# Substitutions in a minibinder against a MipA/OmpV family protein

The target was a MipA/OmpV family protein from Rhodobacterales.

Target sequence: MTSNQTVGALCTLAIFAPTSAFADGPQANGQWVAGALLGYSRDIYEGEGGKLSGVPYLSYSTGRLSIGFEGITYRAYQSDAFKVALVLAPGASPDFPDDNPIFAGLDRGTAIDVGGTISFSFDRFYLSGAVLHDISSEHEGYQIETKIGAVVQTDPFTIDAGIGARYRDAKLSNFLIGVAAAEANTNRAAYDAGSTVEPFLSVSITMPLSEKTSLTGGFEYSLLSQEIRDSPLVGRDSSYGIGVGIIHRF

Starting binder: MKKEKDEEKEEMEEYRYGLKPDIKIMREFLAILKKTGLFTPKKIKKKAKAFELMLEILEKFLEEQ

The predicted pose of the binder on its target:
């Protein structure tokens, strides 16, 4: 399931989405997954360097419902090749550098999104899509993500690699990288972005350590379109993250 | 389709009445995350606050079913 990609701007949690969705169909009793993750990532904003982070992880799944850091999902339909889910998840959450005058006085919260995902699997390959819309009034925009990937089993590893793109409408794009006229000053010019596209590449590798414990690692790399790079808030051409983690299924 | 819809309704009722202890555990975890400073970035704490609101939305939705 690709819901973890829609909630994570930081790659640490997104690339480590645990395999709590490994179980097919409803579960009679719930399953907890707990873990610890360590990651290094670099976001897009001017003057921002790479950041090391470590976080505990916890998720719970029962029946068609999953509750975890990446959000709350409900698997509305599932067959061997085709899945549809509803999603309620944290959305965009700009994290501006504290000590850079370019960002002084900008204060943007964390959106909450509702939406859906769809995926189609054939052999080792999959095609997925997601649409998420802000219901929190932070930006009132939306994102569409598409991804094509492959899952390869090569004992003892499971490798998931893919490429995709994120489309964001103008409202969401401006929430992330825009500067309203009232927000402009001598340190940052007004900037009105149109819709934006962000291509990305992801790779994750999972290795079982025991029947219930796995080691996971991952990498994501995103390219910024010209509309993003032209923002006075943006100082990079790309963003990336890399991380490792250990998860235990109860 | 009718069989699948009946199963979804039964499953939703199990969520309504059975999830309370699990949501409580998740809330306790989120409370710990909000208090921990050294290894929990600001962005993760903001996400934990958003997730608490999402849990409230879920509980409210389930009560109204």
């Amino acid at each position: 399931m690709t819901s973890n990609q829609t909630v994570g701007a930081l790659c640490t949690l997104a690339i480590f989405a645990p395999t709590s969705a490994f179980a097919d169909g409803p579960q009679a009793n719930g399953q907890w997954v707990a873990g610890a993750l360590l990651g290094y990532s670099r976001d897009i904003y001017e003057g921002e360097g790479g950041k090391l982070s470590g976080v505990p992880y916890l998720s719970y799944s029962t029946g068609r419902l999953s509750i975890g850091f990446e959000g709350i999902t409900y698997r509305a339909y599932q067959s061997d090749a085709f899945k549809v889910a509803l999603v309620l998840a944290p959305g965009a959450s700009p994290d501006f550098p504290d000590d850079n005058p370019i960002f002084a006085g900008l204060d943007r919260g964390t959106a909450i999104d509702v939406g859906g995902t769809i995926s189609f699997s054939f052999d080792r390959f999959y095609l997925s899509g997601a649409v998420l819309h802000d219901i929190s009034s932070e930006h009132e925009g939306y994102q569409i993500e598409t991804k094509i990937g492959a899952v390869v089993q090569t004992d003892p590893f499971t490798i998931d690699a893919g490429i995709g793109a994120r489309y964001r409408d103008a409202k969401l794009s401006n929430f992330l990288i825009g500067v309203a006229a009232a927000e402009a000053n001598t340190n940052r010019a007004a900037y009105d972005a149109g819709s934006t596209v962000e291509p990305f590449l992801s790779v994750s590798i999972t290795m079982p350590l025991s029947e219930k414990t796995s080691l996971t690692g991952g990498f994501e790399y995103s390219l910024l379109s010209q509309e993003i790079r032209d923002s006075p808030l943006v100082g990079r051409d790309s963003s990336y993250g890399i991380g490792v983690g250990i998860i235990h299924r109860f | 389709m009718k069989k699948e819809k009946d199963e979804e309704k039964e499953e939703m009722e199990e969520y309504r009445y059975g999830l309370k202890p699990d949501i409580k555990i998740m809330r306790e975890f989120l409370a710990i995350l909000k208090k921990t400073g050294l290894f929990t970035p600001k962005k993760i704490k903001k996400k934990a606050k958003a997730f608490e609101l999402m849990l409230e939305i879920l509980e409210k939705f389930l009560e109204e079913q």

All structures were modeled, and every binding effect is a prediction drawn from them.

## Trial 1: phenylalanine 29 to serine, leucine 33 to glutamate, leucine 58 to proline

Binder Phe29 and Leu33 had covered target Pro56 and Phe69, and binder Leu58 target Ile67 and Ile72. Following these substitutions, predicted binding was reduced. No reliable pose emerged; lost hydrophobic surface and a helix-disrupting proline were plausible causes.

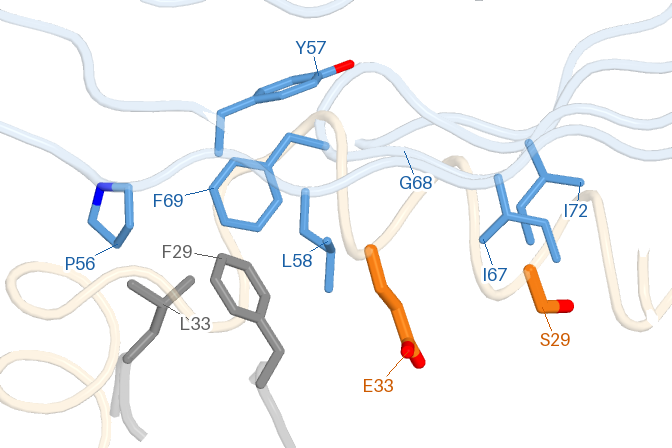
Phenylalanine 29 to serine and leucine 33 to glutamate, overlaid on the earlier pose near target Pro56 and Phe69 (old side chains gray, new orange, target blue). In every panel, a dashed line is a polar contact in that particular model; the description keeps to bonds found in a majority of the models.

## Trial 2: proline 41 to serine, lysine 42 to arginine

Binder Pro41 had rested on target Ser53, while Lys42 formed salt bridges with target Asp95 and Asp98. With these substitutions, the binder was expected to bind more avidly, and it became the baseline. Ser41 only grazed Ser53. Arg42 kept both bridges and hydrogen-bonded to the target's Phe96 backbone, suggesting that its multiple donors suited this acidic loop.

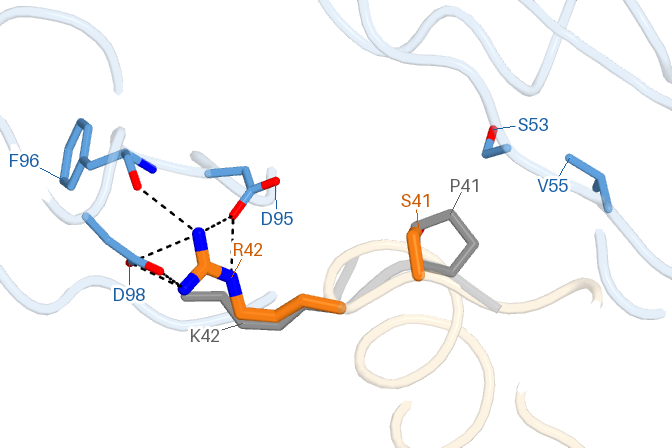
Proline 41 to serine and lysine 42 to arginine, with target Ser53, Asp95, Phe96 and Asp98.

## Trial 3: leucine 33 to alanine, isoleucine 44 to leucine, methionine 54 to valine

Binder Leu33 had touched target Pro56 and Phe69, Ile44 target Val55, and Met54 a patch including target Gly71, Leu88 and Pro90. The predicted affinity trailed the baseline's by far. Ala33 lost contact and Leu44 retained Val55. Val54 exchanged Gly71 for target Ile72; short and branched, it perhaps fitted both patch and helix poorly.

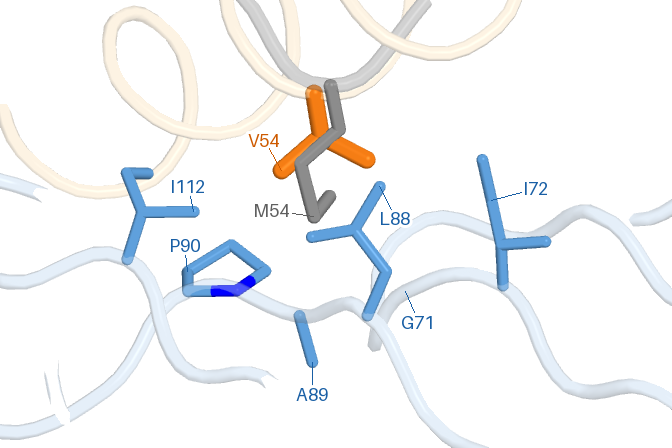
Methionine 54 to valine, with target Gly71, Ile72, Leu88 and Pro90.

## Trial 4: lysine 47 to histidine, leucine 58 to phenylalanine

Binder Lys47 had skimmed target Cys11 and Pro90; Leu58 lay against target Ile67 and Ile72. Owing to this pair, the modeled complex strengthened, and both were carried forward. His47 packed against target Phe69 and Pro90 and hydrogen-bonded to the Phe69 backbone, while Phe58 additionally reached target Leu65. Either ring may have covered nonpolar surface more fully.

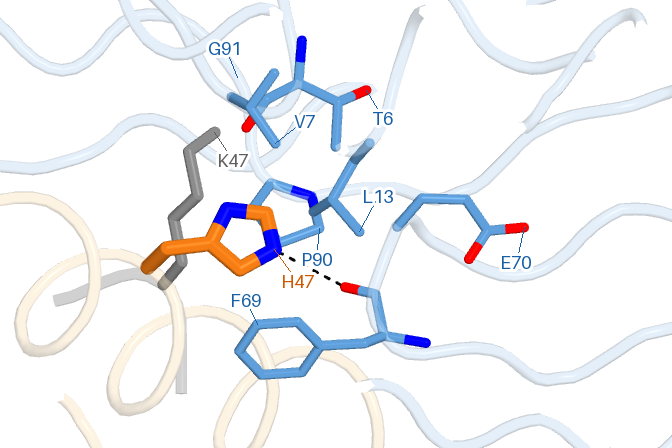
Lysine 47 to histidine, with target Leu13, Phe69 and Pro90.

## Trial 5: glutamate 11 to leucine, leucine 19 to methionine, leucine 55 to glycine

Binder Glu11 had hydrogen-bonded to target Tyr74, Leu19 contacted target Tyr60 and Leu65, and Leu55 brushed target Ile67 and Ile72. Versus the baseline, the variant was predicted to bind far worse. Its placement was uncertain, though glycine may have loosened the second helix.

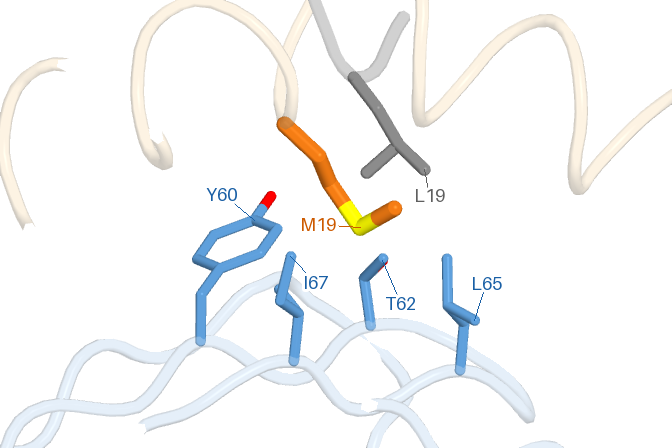
Leucine 19 to methionine, with target Tyr60 and Leu65.

## Trial 6: isoleucine 25 to threonine, leucine 33 to serine, phenylalanine 51 to tyrosine

Binder Ile25 had met target Trp32, Leu33 target Pro56, and Phe51 target Gly68 and Phe69. This combination merited attention because it improved predicted binding, becoming the baseline. Thr25 retained Trp32, and Ser33 scarcely reached Pro56. Tyr51 added contact with target Pro90 and a hydrogen bond to the Gly68 backbone, a possible but unisolated contribution.

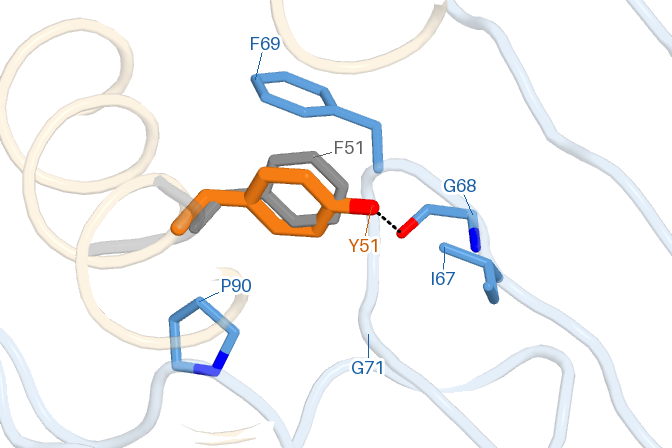
Phenylalanine 51 to tyrosine, with target Gly68, Phe69 and Pro90.

## Trial 7: glutamate 11 to leucine, histidine 47 to lysine

Binder Glu11 had only grazed target Tyr74, whereas His47 engaged target Leu13, Phe69 and Pro90. Following the substitutions, computed binding was sharply reduced. Leu11 found no stable partner, and Lys47 turned toward target Gly91 and Ser93. Losing the ring's packing and its backbone bond to Phe69 probably mattered.

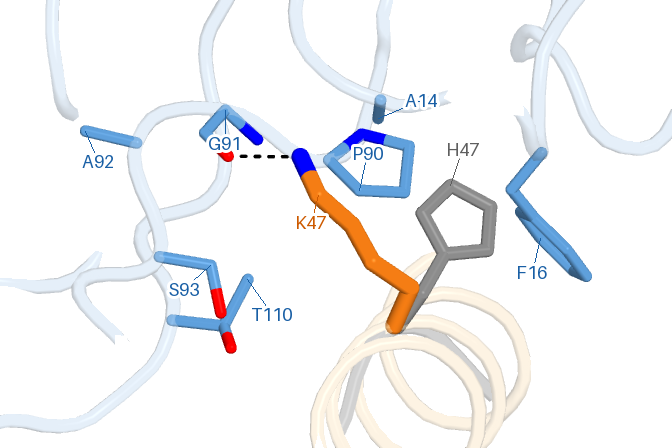
Histidine 47 to lysine, with target Pro90, Gly91 and Ser93.

## Trial 8: methionine 26 to asparagine, phenylalanine 39 to isoleucine, leucine 53 to arginine

Binder Met26 had contacted target Leu58 and Gly68, Phe39 target Pro56 and Phe69, and Leu53 target Ile112. With these substitutions, the binder was expected to bind far less avidly. The pose shifted: Asn26 made only glancing contacts, Ile39 lost Phe69, and Arg53 hydrogen-bonded to the target's Thr110 backbone. Polar groups at 26 and 53 may have suited their hydrophobic neighbors poorly.

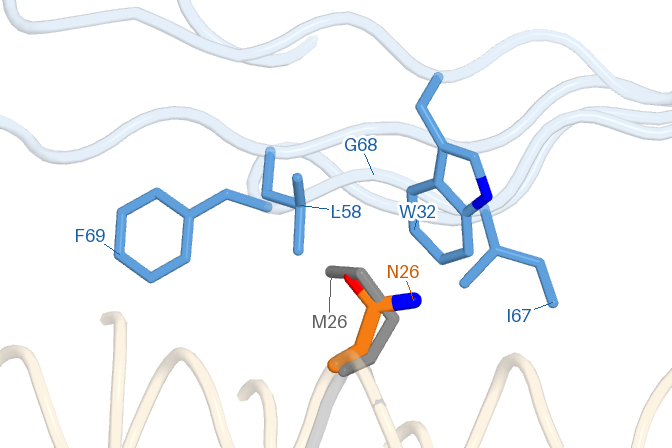
Methionine 26 to asparagine, with target Trp32, Leu58 and Ile67.

## Trial 9: aspartate 22 to valine, alanine 48 to lysine

Binder Asp22 had adjoined target Trp32 and Tyr60, and Ala48 target Phe69. The modeled affinity fell far short of the baseline's. No dependable pose resulted; a long, charged lysine might have crowded Phe69.

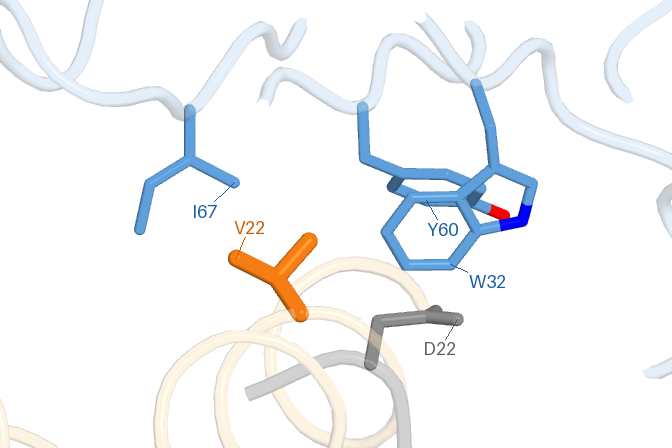
Aspartate 22 to valine, with target Trp32 and Tyr60.

## Trial 10: leucine 30 to alanine, leucine 38 to glutamine

Binder Leu30 had leaned on target Phe69, and Leu38 on target Pro56. Owing to these substitutions, the predicted complex weakened. Neither replacement held a contact, and binder Phe39 lost both target residues too, suggesting that the leucines supported a shared hydrophobic cluster.

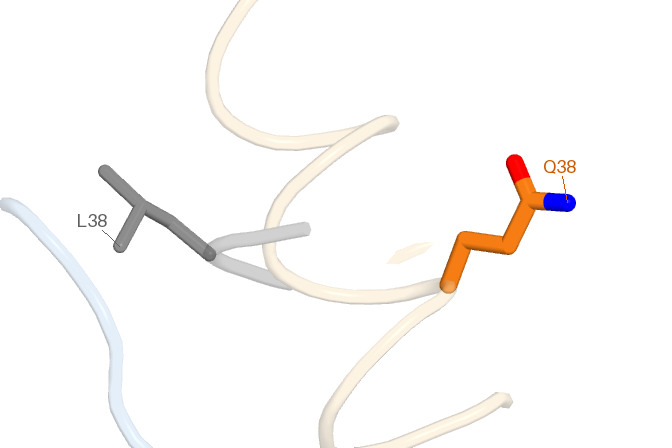
Leucine 38 to glutamine, with the old binder overlaid on the new pose and no target residue near enough to draw.

## Trial 11: threonine 25 to isoleucine, phenylalanine 39 to isoleucine

Binder Thr25 had touched target Trp32, while Phe39 spanned target Pro56 and Phe69. Versus the baseline, which was retained, the variant was predicted to bind about equally well. Ile25 kept Trp32, and Ile39 only Pro56. This apparent tolerance pointed to positions 26 or 53 as the trouble in trial 8.

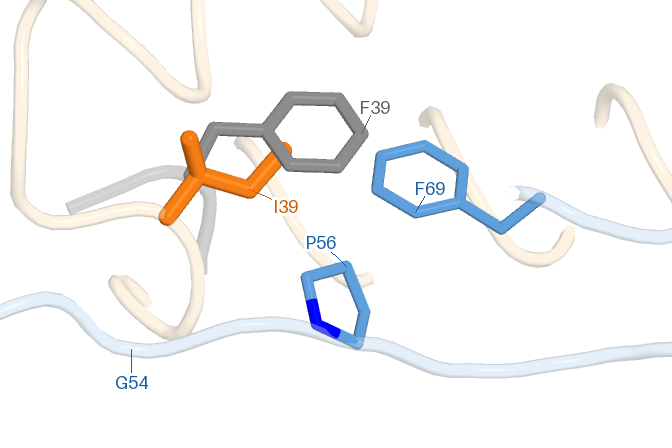
Phenylalanine 39 to isoleucine, with target Pro56 and Phe69.

## Trial 12: arginine 42 to glutamine, lysine 43 to asparagine, tyrosine 51 to phenylalanine

Binder Arg42 had bridged target Asp95 and Asp98, Lys43 had hydrogen-bonded to the backbone of target Leu10 and Ser93, and Tyr51 to that of Gly68. The trio was notable for scarcely moving predicted binding, and the baseline stood. Those polar bonds vanished, although Gln42 and Asn43 touched Asp95 and Phe51 still covered Gly68 and Phe69. The bonds seemed dispensable, perhaps offset by removing Arg42's charge from beside target Lys51.

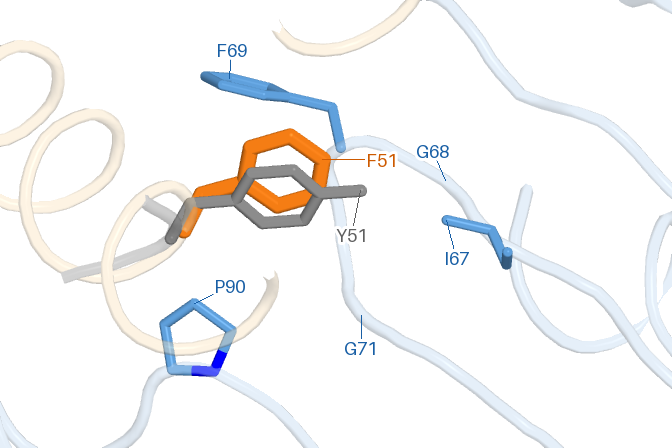
Tyrosine 51 to phenylalanine, with target Gly68, Phe69 and Pro90.

## Trial 13: isoleucine 23 to leucine, arginine 42 to alanine, methionine 54 to phenylalanine

Binder Ile23 had brushed target Ile67, Arg42 engaged the target's acidic loop, and Met54 nestled among target Ile72, Leu88 and Ile112. Following these substitutions, predicted binding was greatly reduced. No trustworthy pose remained. Since position 42 had tolerated glutamine, a rigid ring replacing flexible Met54 was the likelier cause.

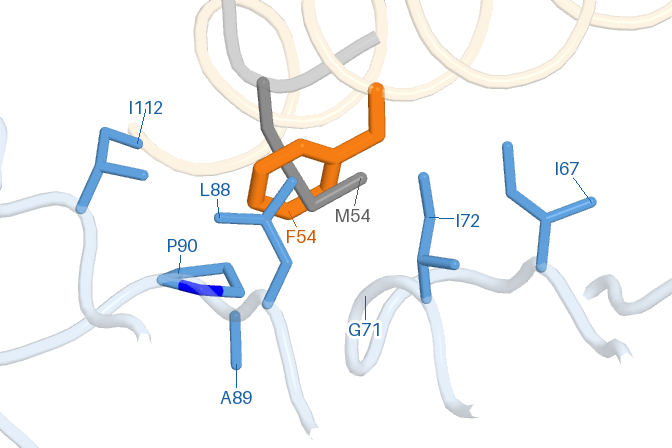
Methionine 54 to phenylalanine, with target Ile72, Leu88 and Ile112.

## Trial 14: lysine 43 to alanine, alanine 50 to leucine, phenylalanine 58 to methionine

Binder Lys43 had contacted target Leu10, Ser93 and Asp95, Ala50 target Pro90 and Thr110, and Phe58 target Leu65, Ile72 and Leu88. With these substitutions, the binder was expected to bind much less avidly. Its pose was unresolved; crowding at 50 or lost aromatic packing at 58 could have contributed.

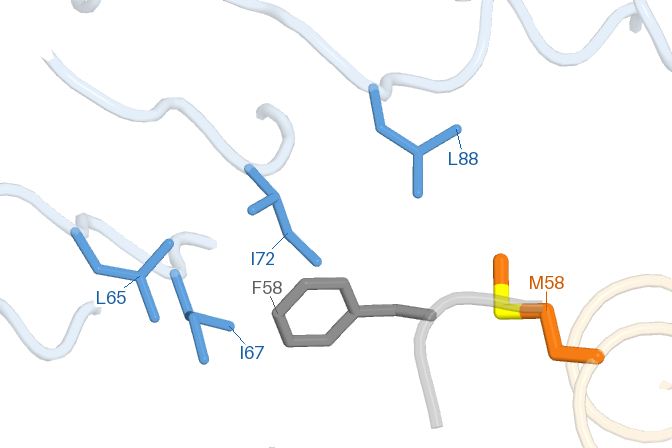
Phenylalanine 58 to methionine, overlaid on the earlier pose near target Leu65, Ile72 and Leu88.

## Trial 15: aspartate 22 to methionine, histidine 47 to lysine, leucine 53 to aspartate

Binder Asp22 had bordered target Trp32 and Tyr60, His47 target Leu13, Phe69 and Pro90, and Leu53 target Ile112. The predicted affinity lagged far behind the baseline's. Met22 broadened its contacts, but Lys47 again abandoned Phe69 and Asp53 placed a charge against Ile112, both plausible liabilities.

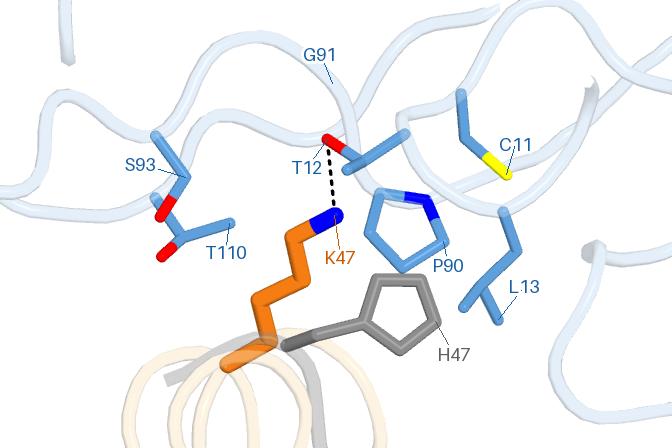
Histidine 47 to lysine, with target Pro90, Ser93 and Thr110.

## The best design

The best design combined the substitutions of trials 2, 4 and 6. It had a confidently modeled interface and was predicted to bind far better than the starting binder.

Final binder: MKKEKDEEKEEMEEYRYGLKPDIKTMREFLAISKKTGLFTSRKIKKHAKAYELMLEIFEKFLEEQ

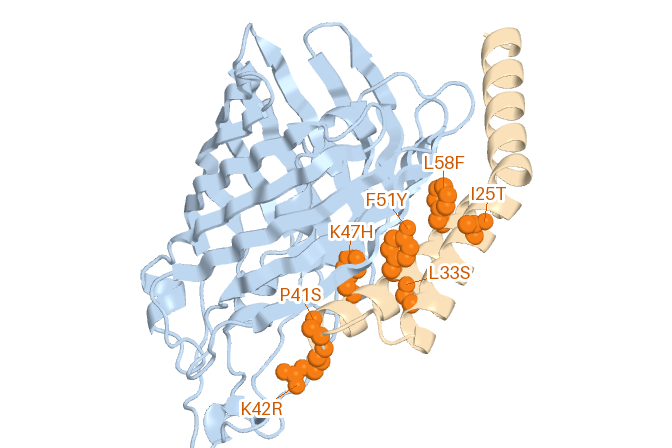
The final complex, with the target pale blue, the binder pale orange and substituted side chains as orange spheres.

## What the target favored

Because substitutions came in groups, individual preferences remained inferences. The predictions favored hydrophobic coverage of target Pro56, Leu58 and Phe69 by binder Met26, Phe29, Leu30 and Leu38. On the second helix, they favored histidine at 47, an aromatic ring at 51, and Leu53, flexible Met54 and Phe58 against the nonpolar surface running from target Leu65 to Ile112.

Binder positions 25, 33 and 39 appeared tolerant, and 42 and 43 accepted either basic or neutral polar side chains near target Asp95. The predictions argued against bulk at binder positions 48 and 50, charge at 53, replacing Asp22, His47 or Met54, and proline or glycine in the second helix.